# A minibinder on the strands of a DUF1573 protein

The binder covered a patch of β-strands on the DUF1573 domain-containing protein from Guyparkeria. Hydrophobic and aromatic side chains lay across this surface, bordered by a helix bearing charged residues and by the end of the chain.

Target sequence: MLTLPQTASAAPADREATFKAEVSALSPDELPLQQGMAHGNVAQGDALSVMVISSRVDATRLRIHAGLFFTSVVAGCACTNDPTPMNDEPEYVEVEFEIDRRDGAARVRLLETDG

Starting minibinder, 94 residues: SDYLIQRVADIMRSYLEKLVREVGGYRYELERKGNSVFVELFREGESEPVIIMTMTLDGKRLTAEMTVYSPEVEFLRKFLRAFVNALQEEVENN

Predicted structure:
Amino acid sequence: MLTLPQTASAAPADREATFKAEVSALSPDELPLQQGMAHGNVAQGDALSVMVISSRVDATRLRIHAGLFFTSVVAGCACTNDPTPMNDEPEYVEVEFEIDRRDGAARVRLLETDG
Amino acid sequence: SDYLIQRVADIMRSYLEKLVREVGGYRYELERKGNSVFVELFREGESEPVIIMTMTLDGKRLTAEMTVYSPEVEFLRKFLRAFVNALQEEVENN
């Protein structure tokens, strides 16, 4: 049920900013953060940053390669309740959104980052 | 050409501005010299870079070498590598 209708209809000059705003408004559960994190075991989507790396457009589809910057934590460890907030781990994943230009129907998939 | 490497520098500067705005806590320096663009990424308030990158254009081939001085910024290296790969593809398709 993922849709990005504003991105699908955006003019080329506005598309990147529109995409960032629409993706940032999604529930974090709609993004493969949990599947892609490298350090923690619970992904945190409240500080998600979205950066477009590239896009490709054809007659019916818009494909956007993006980097997602977020944090994770190690939940369930025997935490000391350390008042310094240093349990957060920086995380980075890359995704591809494939968006139907007619109605904004979208799919997101996790990309490999190690080349 | 002078035009192509300058376009590379301008595109890279634009993305670095976006990167430091989005991630926070970092600053960058970028300088073009001849057919190369040199980038240094720093933590705010520090004088030693955490990442150095040199991009060199030879014909239409853009290459990049990166040195990372802190494992804590590996996520930025991964992003920069992905972006440089995309930029190389754009340069080759002109």

The binder's first helix placed Leu19 against target Met51 and Val23 against target Phe69, while its second helix lay over target Ile53, Pro90 and Tyr92. All structures and binding changes came from a model's predictions and scoring, with nothing measured. Each step made one or two replacements in the baseline, the best binder design up to that point.

## 1. p.Ala82Ser + p.Ala86Tyr

In the binder's second helix, Ala82 only grazed target Ile53, Tyr92 and Glu94, and Ala86 brushed target Ile53 and Ser54. The pair was computed to be about neutral and was not kept. Ser82 hydrogen-bonded to target Glu94 and Tyr86 rested on target Ser54, so added contacts did not guarantee a gain.

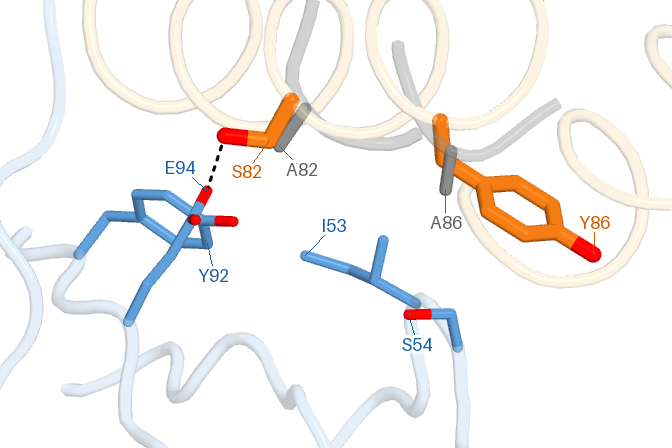
p.Ala82Ser + p.Ala86Tyr, with old side chains in gray, new ones in orange, and target Ile53, Ser54, Tyr92 and Glu94 in blue. Here and below, any dashes link polar atoms that lie close in one sampled model; the text follows the consensus of the predictions, so the two can differ.

## 2. p.Lys18Ile

Lys18, in the binder's first helix, formed a salt bridge with target Glu16. The variant was predicted to bind far more weakly and was dropped. It could not be placed reliably on the target. A rigid, β-branched hydrophobe may have been a poor fit for a helical position facing charged residues.

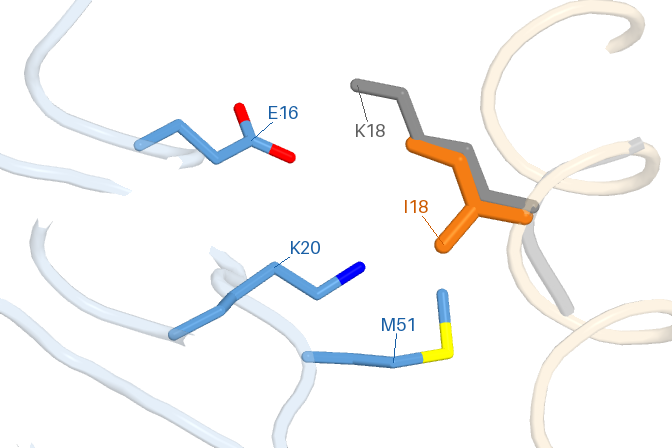
p.Lys18Ile overlaid on the baseline pose, beside target Glu16, Lys20 and Met51.

## 3. p.Glu22Leu

One turn along, binder Glu22 paired with the charge of target Lys20 and leaned on target Met51. Leucine was far inferior by the score, and the baseline stood. No trustworthy binding arrangement emerged, but this position plausibly needed a polar side chain at the edge of the hydrophobic patch.

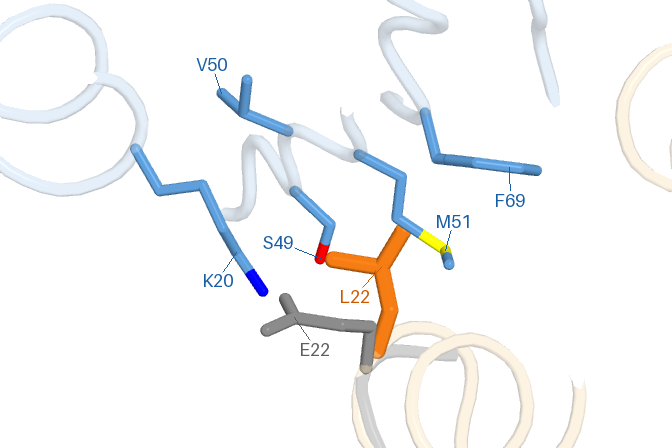
p.Glu22Leu superimposed on the baseline pose, near target Lys20, Ser49 and Met51.

## 4. p.Phe75Arg

Phe75, in the binder's second helix, sat against target Phe69 and Pro90. The arginine variant was expected to be a stronger binder and became the baseline.

Arg75 kept both contacts, reached target Glu91 and Tyr92, and hydrogen-bonded to the backbone of target Phe70 and Glu91. Elsewhere, binder Lys18 settled against target Glu16, and binder Ala82 against target Ile53. Arginine can pack with its long stem while its tip donates hydrogen bonds, a combination that may have helped in this background.

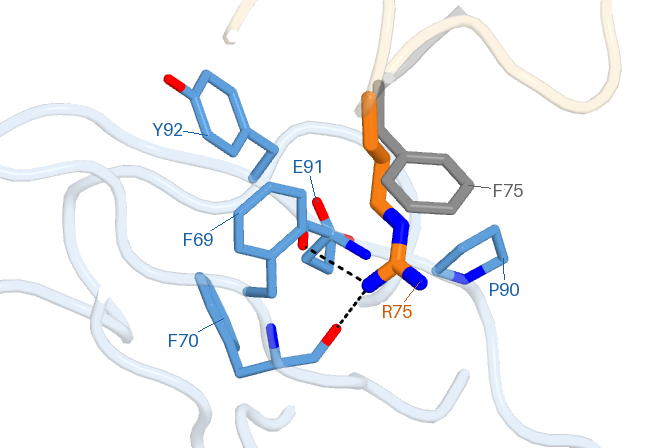
p.Phe75Arg among target Phe69, Phe70, Pro90, Glu91 and Tyr92.

## 5. p.Lys78Trp + p.Ala82Trp

Along the binder's second helix, Lys78 lay on target Tyr92 and Ala82 on target Ile53. The two tryptophans were computed to be highly unfavorable and were discarded. The complex was too uncertain to read contacts from. Large rings on successive turns could have crowded the interface, although neither could be blamed individually.

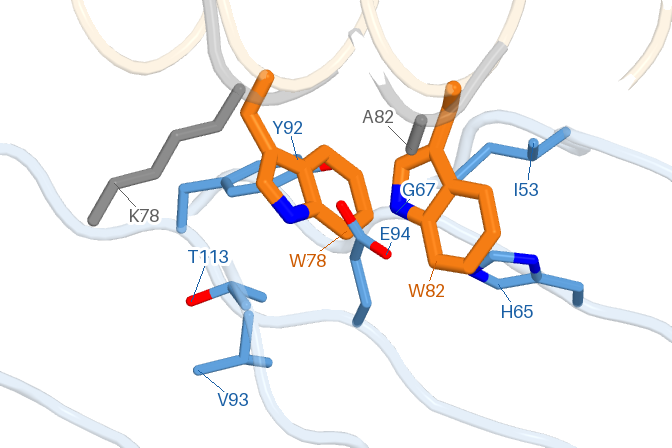
p.Lys78Trp + p.Ala82Trp overlaid on the baseline pose, with target Ile53, Tyr92 and Glu94.

## 6. p.Lys18Asp + p.Arg75Tyr

Binder Lys18 held its salt bridge to target Glu16, and binder Arg75 spanned the target strands bearing Phe69 and Tyr92. Predicted binding hardly moved, so the baseline stayed.

Asp18 only skimmed target Met51. Tyr75 covered target Phe69, Pro90 and Tyr92 without arginine's hydrogen bonds. Binder Leu19 gained contact with target Phe69, and binder Glu22 a backbone hydrogen bond to target Ser49, so gains and losses may have cancelled.

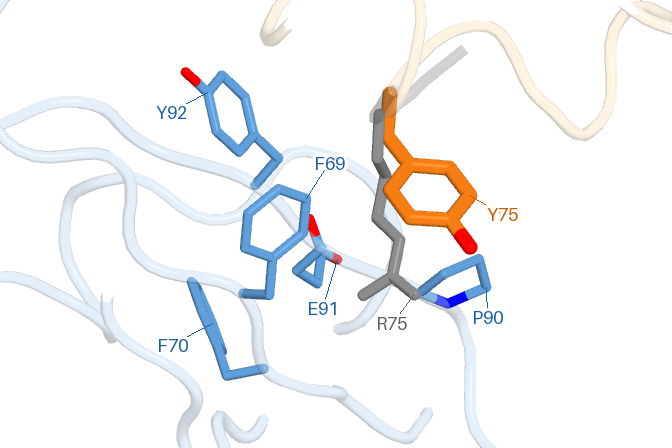
p.Arg75Tyr with target Phe69, Phe70, Pro90, Glu91 and Tyr92.

## 7. p.Lys18Asp + p.Arg81Tyr

Binder Lys18, the partner of target Glu16, was replaced again, now alongside second-helix Arg81, which just reached target Asp114. This combination was superior by the score, and both replacements were carried forward.

Asp18 formed a salt bridge with target Lys20 and packed against target Met51, whereas Tyr81 found no stable partner. The Leu19 and Glu22 contacts of step 6 reappeared, and binder Arg77 lost its hydrogen bond to target Gly115. Because the target helix offered both charges, the reversed charge could find a new partner, but neither replacement was tested alone.

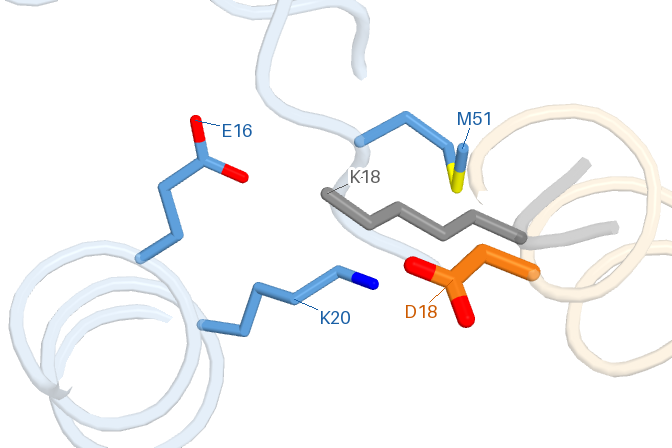
p.Lys18Asp facing target Glu16, Lys20 and Met51.

## 8. p.Phe83Val

Phe83, in the binder's second helix, made only glancing contact with target Ile53. Valine was expected to help and entered the baseline. Its own contact was just as marginal, but binder Tyr15 left target Glu16 to lie against target Ile53 and hydrogen-bond to its backbone. The benefit may therefore have been indirect, through repacking nearby.

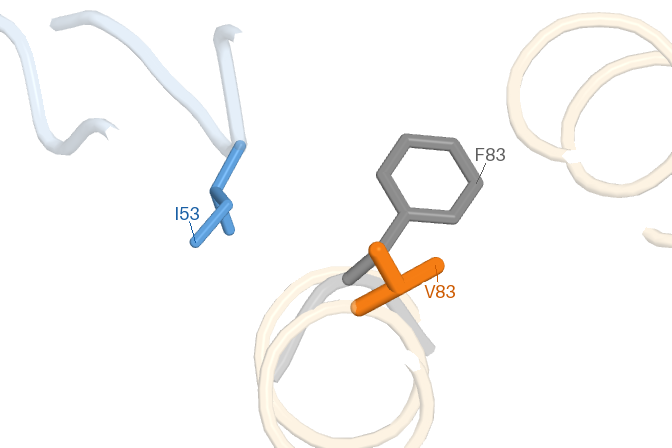
p.Phe83Val next to target Ile53.

## 9. p.Glu22Asn

In this baseline, binder Glu22 touched target Met51 and made a backbone hydrogen bond to target Ser49. Asparagine was about level by the score and was not adopted. It preserved that bond and shifted its packing to target Ser49. With no salt bridge here to lose, a neutral polar residue apparently sufficed.

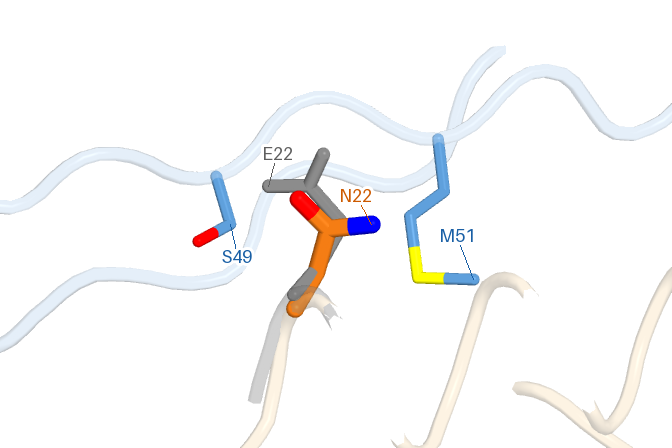
p.Glu22Asn beside target Ser49 and Met51.

## 10. p.Glu22Ser

The same glutamate, in contact with target Ser49 and Met51, was shortened to serine. Expected binding was essentially unchanged, and Glu22 remained. Ser22 retained both contacts, which suggested that they did not require a long side chain.

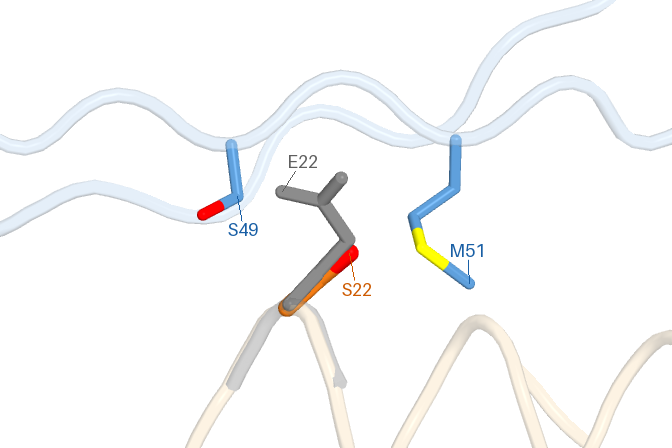
p.Glu22Ser with target Ser49 and Met51.

## 11. p.Arg75His

Binder Arg75 lay along target Phe69, Pro90, Glu91 and Tyr92, bonding to the backbone of target Phe70 and Glu91. Histidine was expected neither to help nor to hurt, so arginine stayed. His75 kept only target Phe69 and Pro90, and binder Leu19 slipped off target Met51. The contacts did not explain the tie, which cautioned against treating arginine's hydrogen bonds as essential.

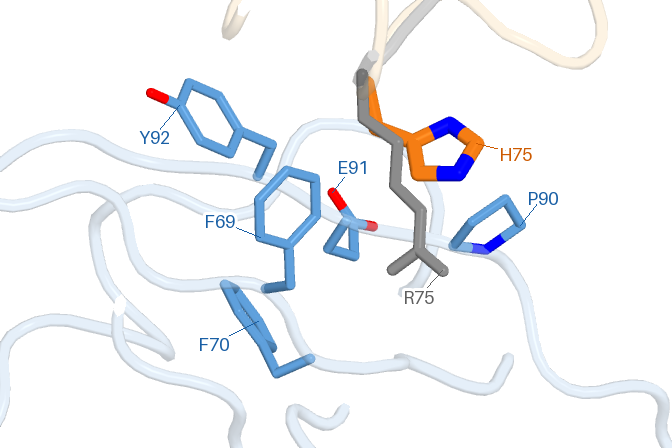
p.Arg75His near target Phe69, Phe70, Pro90, Glu91 and Tyr92.

## 12. p.Tyr15Lys + p.Val83Tyr

From the binder's first helix, Tyr15 touched target Ile53 and bonded to its backbone, while binder Val83 scarcely reached the same residue. The variant was predicted to bind more tightly and took over as the baseline.

Lys15 made a salt bridge with target Glu16, lay against target Met51 and hydrogen-bonded to the backbone of target Val52. Tyr83 now covered target Ile53, and target Lys20 switched its salt bridge from binder Asp18 to Glu22. The replacements may have complemented each other, with the ring taking up the packing that Tyr15 had supplied, but their separate shares were unknown.

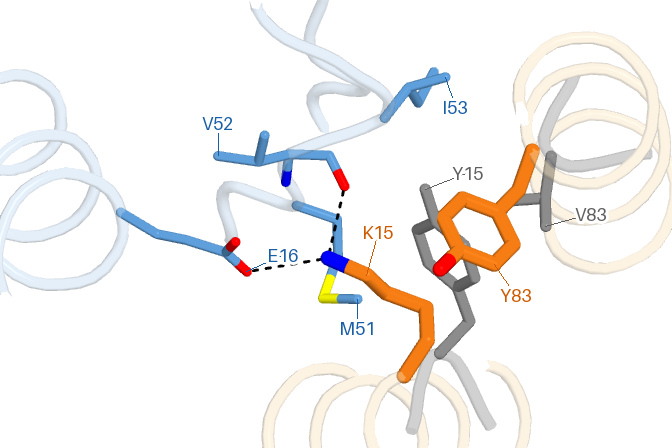
p.Tyr15Lys + p.Val83Tyr with target Glu16, Met51, Val52 and Ile53.

## 13. p.Lys15Val + p.Tyr81Lys

Binder Lys15 engaged target Glu16, Met51 and Val52, and binder Tyr81 by now rested on target Asp114. The computed effect was negligible, and neither replacement was kept.

Val15 merely grazed target Met51, while Lys81 maintained contact with target Asp114. Target Lys20 returned from binder Glu22 to Asp18. A positive charge near the target's acidic end might have offset the loss of Lys15, though no salt bridge appeared there.

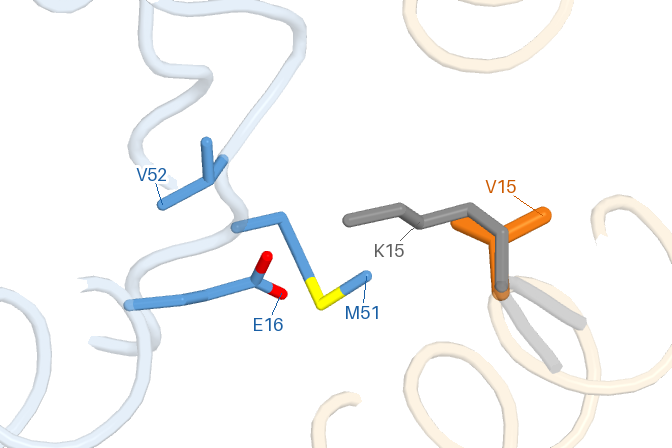
p.Lys15Val opposite target Glu16, Met51 and Val52.

## 14. p.Phe79Ile

Phe79, in the binder's second helix, nestled among target Met51, Ile53, Phe69 and Tyr92. Isoleucine was expected to hurt badly and was rejected.

Ile79 no longer reached target Ile53. Binder Lys15 and Leu19 also lost their packing against target Met51, and Leu19 left target Phe69, although binder Tyr83 gained target Met51. The broad aromatic ring probably filled the center of the patch in a way that seated both helices, which a smaller hydrophobe could not reproduce.

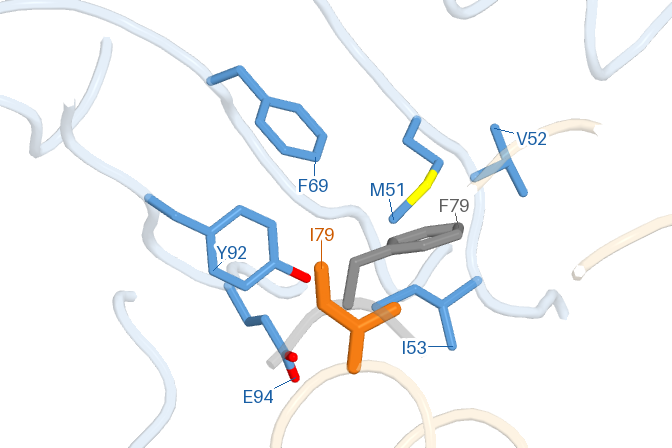
p.Phe79Ile surrounded by target Met51, Ile53, Phe69 and Tyr92.

## 15. p.Glu22Trp + p.Phe79Thr

Binder Glu22 contacted target Lys20, Ser49 and Met51, while binder Phe79 occupied the hydrophobic center. The double variant was expected to be a much weaker binder, leaving the baseline in place. Its position on the target was uncertain. Losing both a polar edge residue and the central ring echoed steps 3 and 14, and either could have been responsible.

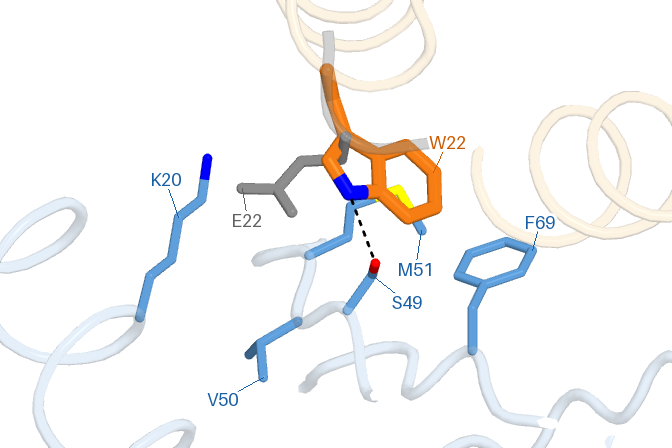
p.Glu22Trp with target Lys20, Ser49 and Met51.

## 16. p.Asp18Met

Binder Asp18 touched target Met51 but sat near the like charge of target Glu16. Methionine was roughly equal by the score and was not retained. Met18 packed against both residues, while binder Tyr81 lost target Asp114. Unlike isoleucine in step 2, this flexible, unbranched hydrophobe was tolerated, though the changed background could also have accounted for that.

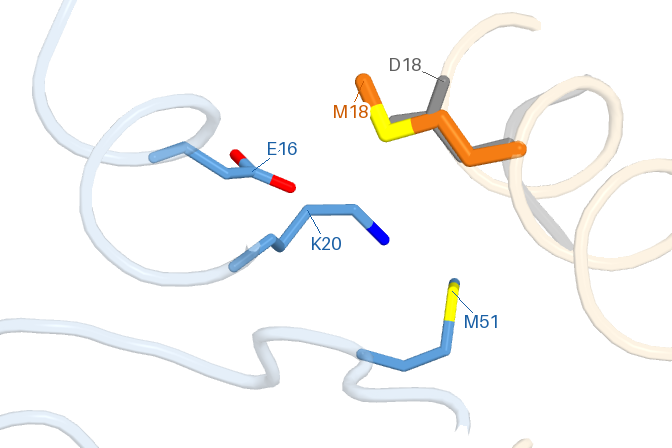
p.Asp18Met beside target Glu16, Lys20 and Met51.

## 17. p.Arg77Tyr

Arg77, in the binder's second helix, lay against target Gly115 and had regained its hydrogen bond to that backbone. Tyrosine made little difference to predicted binding, and the baseline held. Tyr77 had no lasting target contact, implying that this peripheral link contributed little.

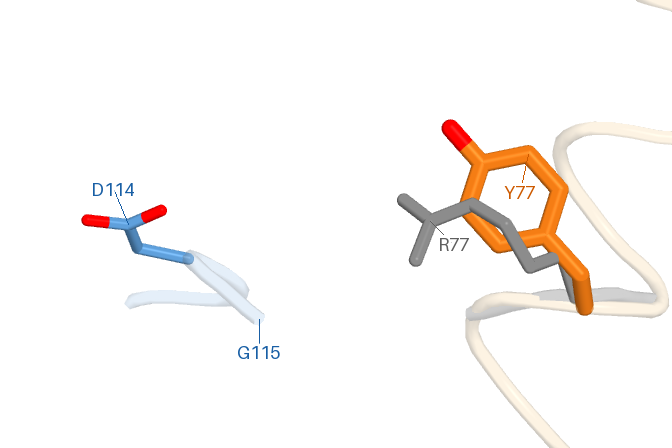
p.Arg77Tyr near target Asp114 and Gly115.

## The best design and the target's preferences

The baseline set in step 12 was the best of the series, far superior to the start by the score, and its interface was predicted with confidence. It carried p.Tyr15Lys + p.Lys18Asp + p.Phe75Arg + p.Arg81Tyr + p.Phe83Tyr.

Final sequence: SDYLIQRVADIMRSKLEDLVREVGGYRYELERKGNSVFVELFREGESEPVIIMTMTLDGKRLTAEMTVYSPEVERLRKFLYAYVNALQEEVENN

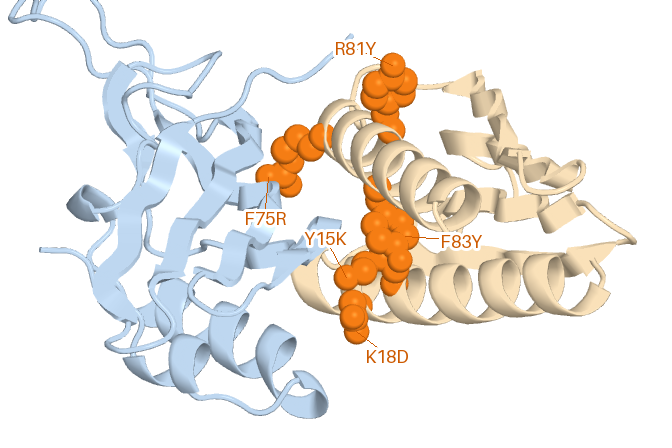
The whole final complex, with the target in pale blue, the binder in pale orange and side chains that differ from the start as orange spheres.

The predictions favored a hydrophobic center built on binder Phe79, with Leu19 and Val23 helping to cover target Met51 and Phe69. Around it, binder Lys78 lay on target Tyr92, and binder Ala82 and Tyr83 on target Ile53. At binder position 75, arginine was preferred to phenylalanine, although histidine later matched it.

Toward the target's charged helix, the favored binder combined Lys15, Asp18 and Glu22, but no single salt bridge appeared indispensable. Position 22 did best with a polar side chain, whether glutamate, asparagine or serine, while positions 15, 77 and 81 were more permissive. The predictions argued against isoleucine at 18, a bulky hydrophobe at 22, paired tryptophans at 78 and 82, and trading the ring at 79 for a smaller, branched side chain.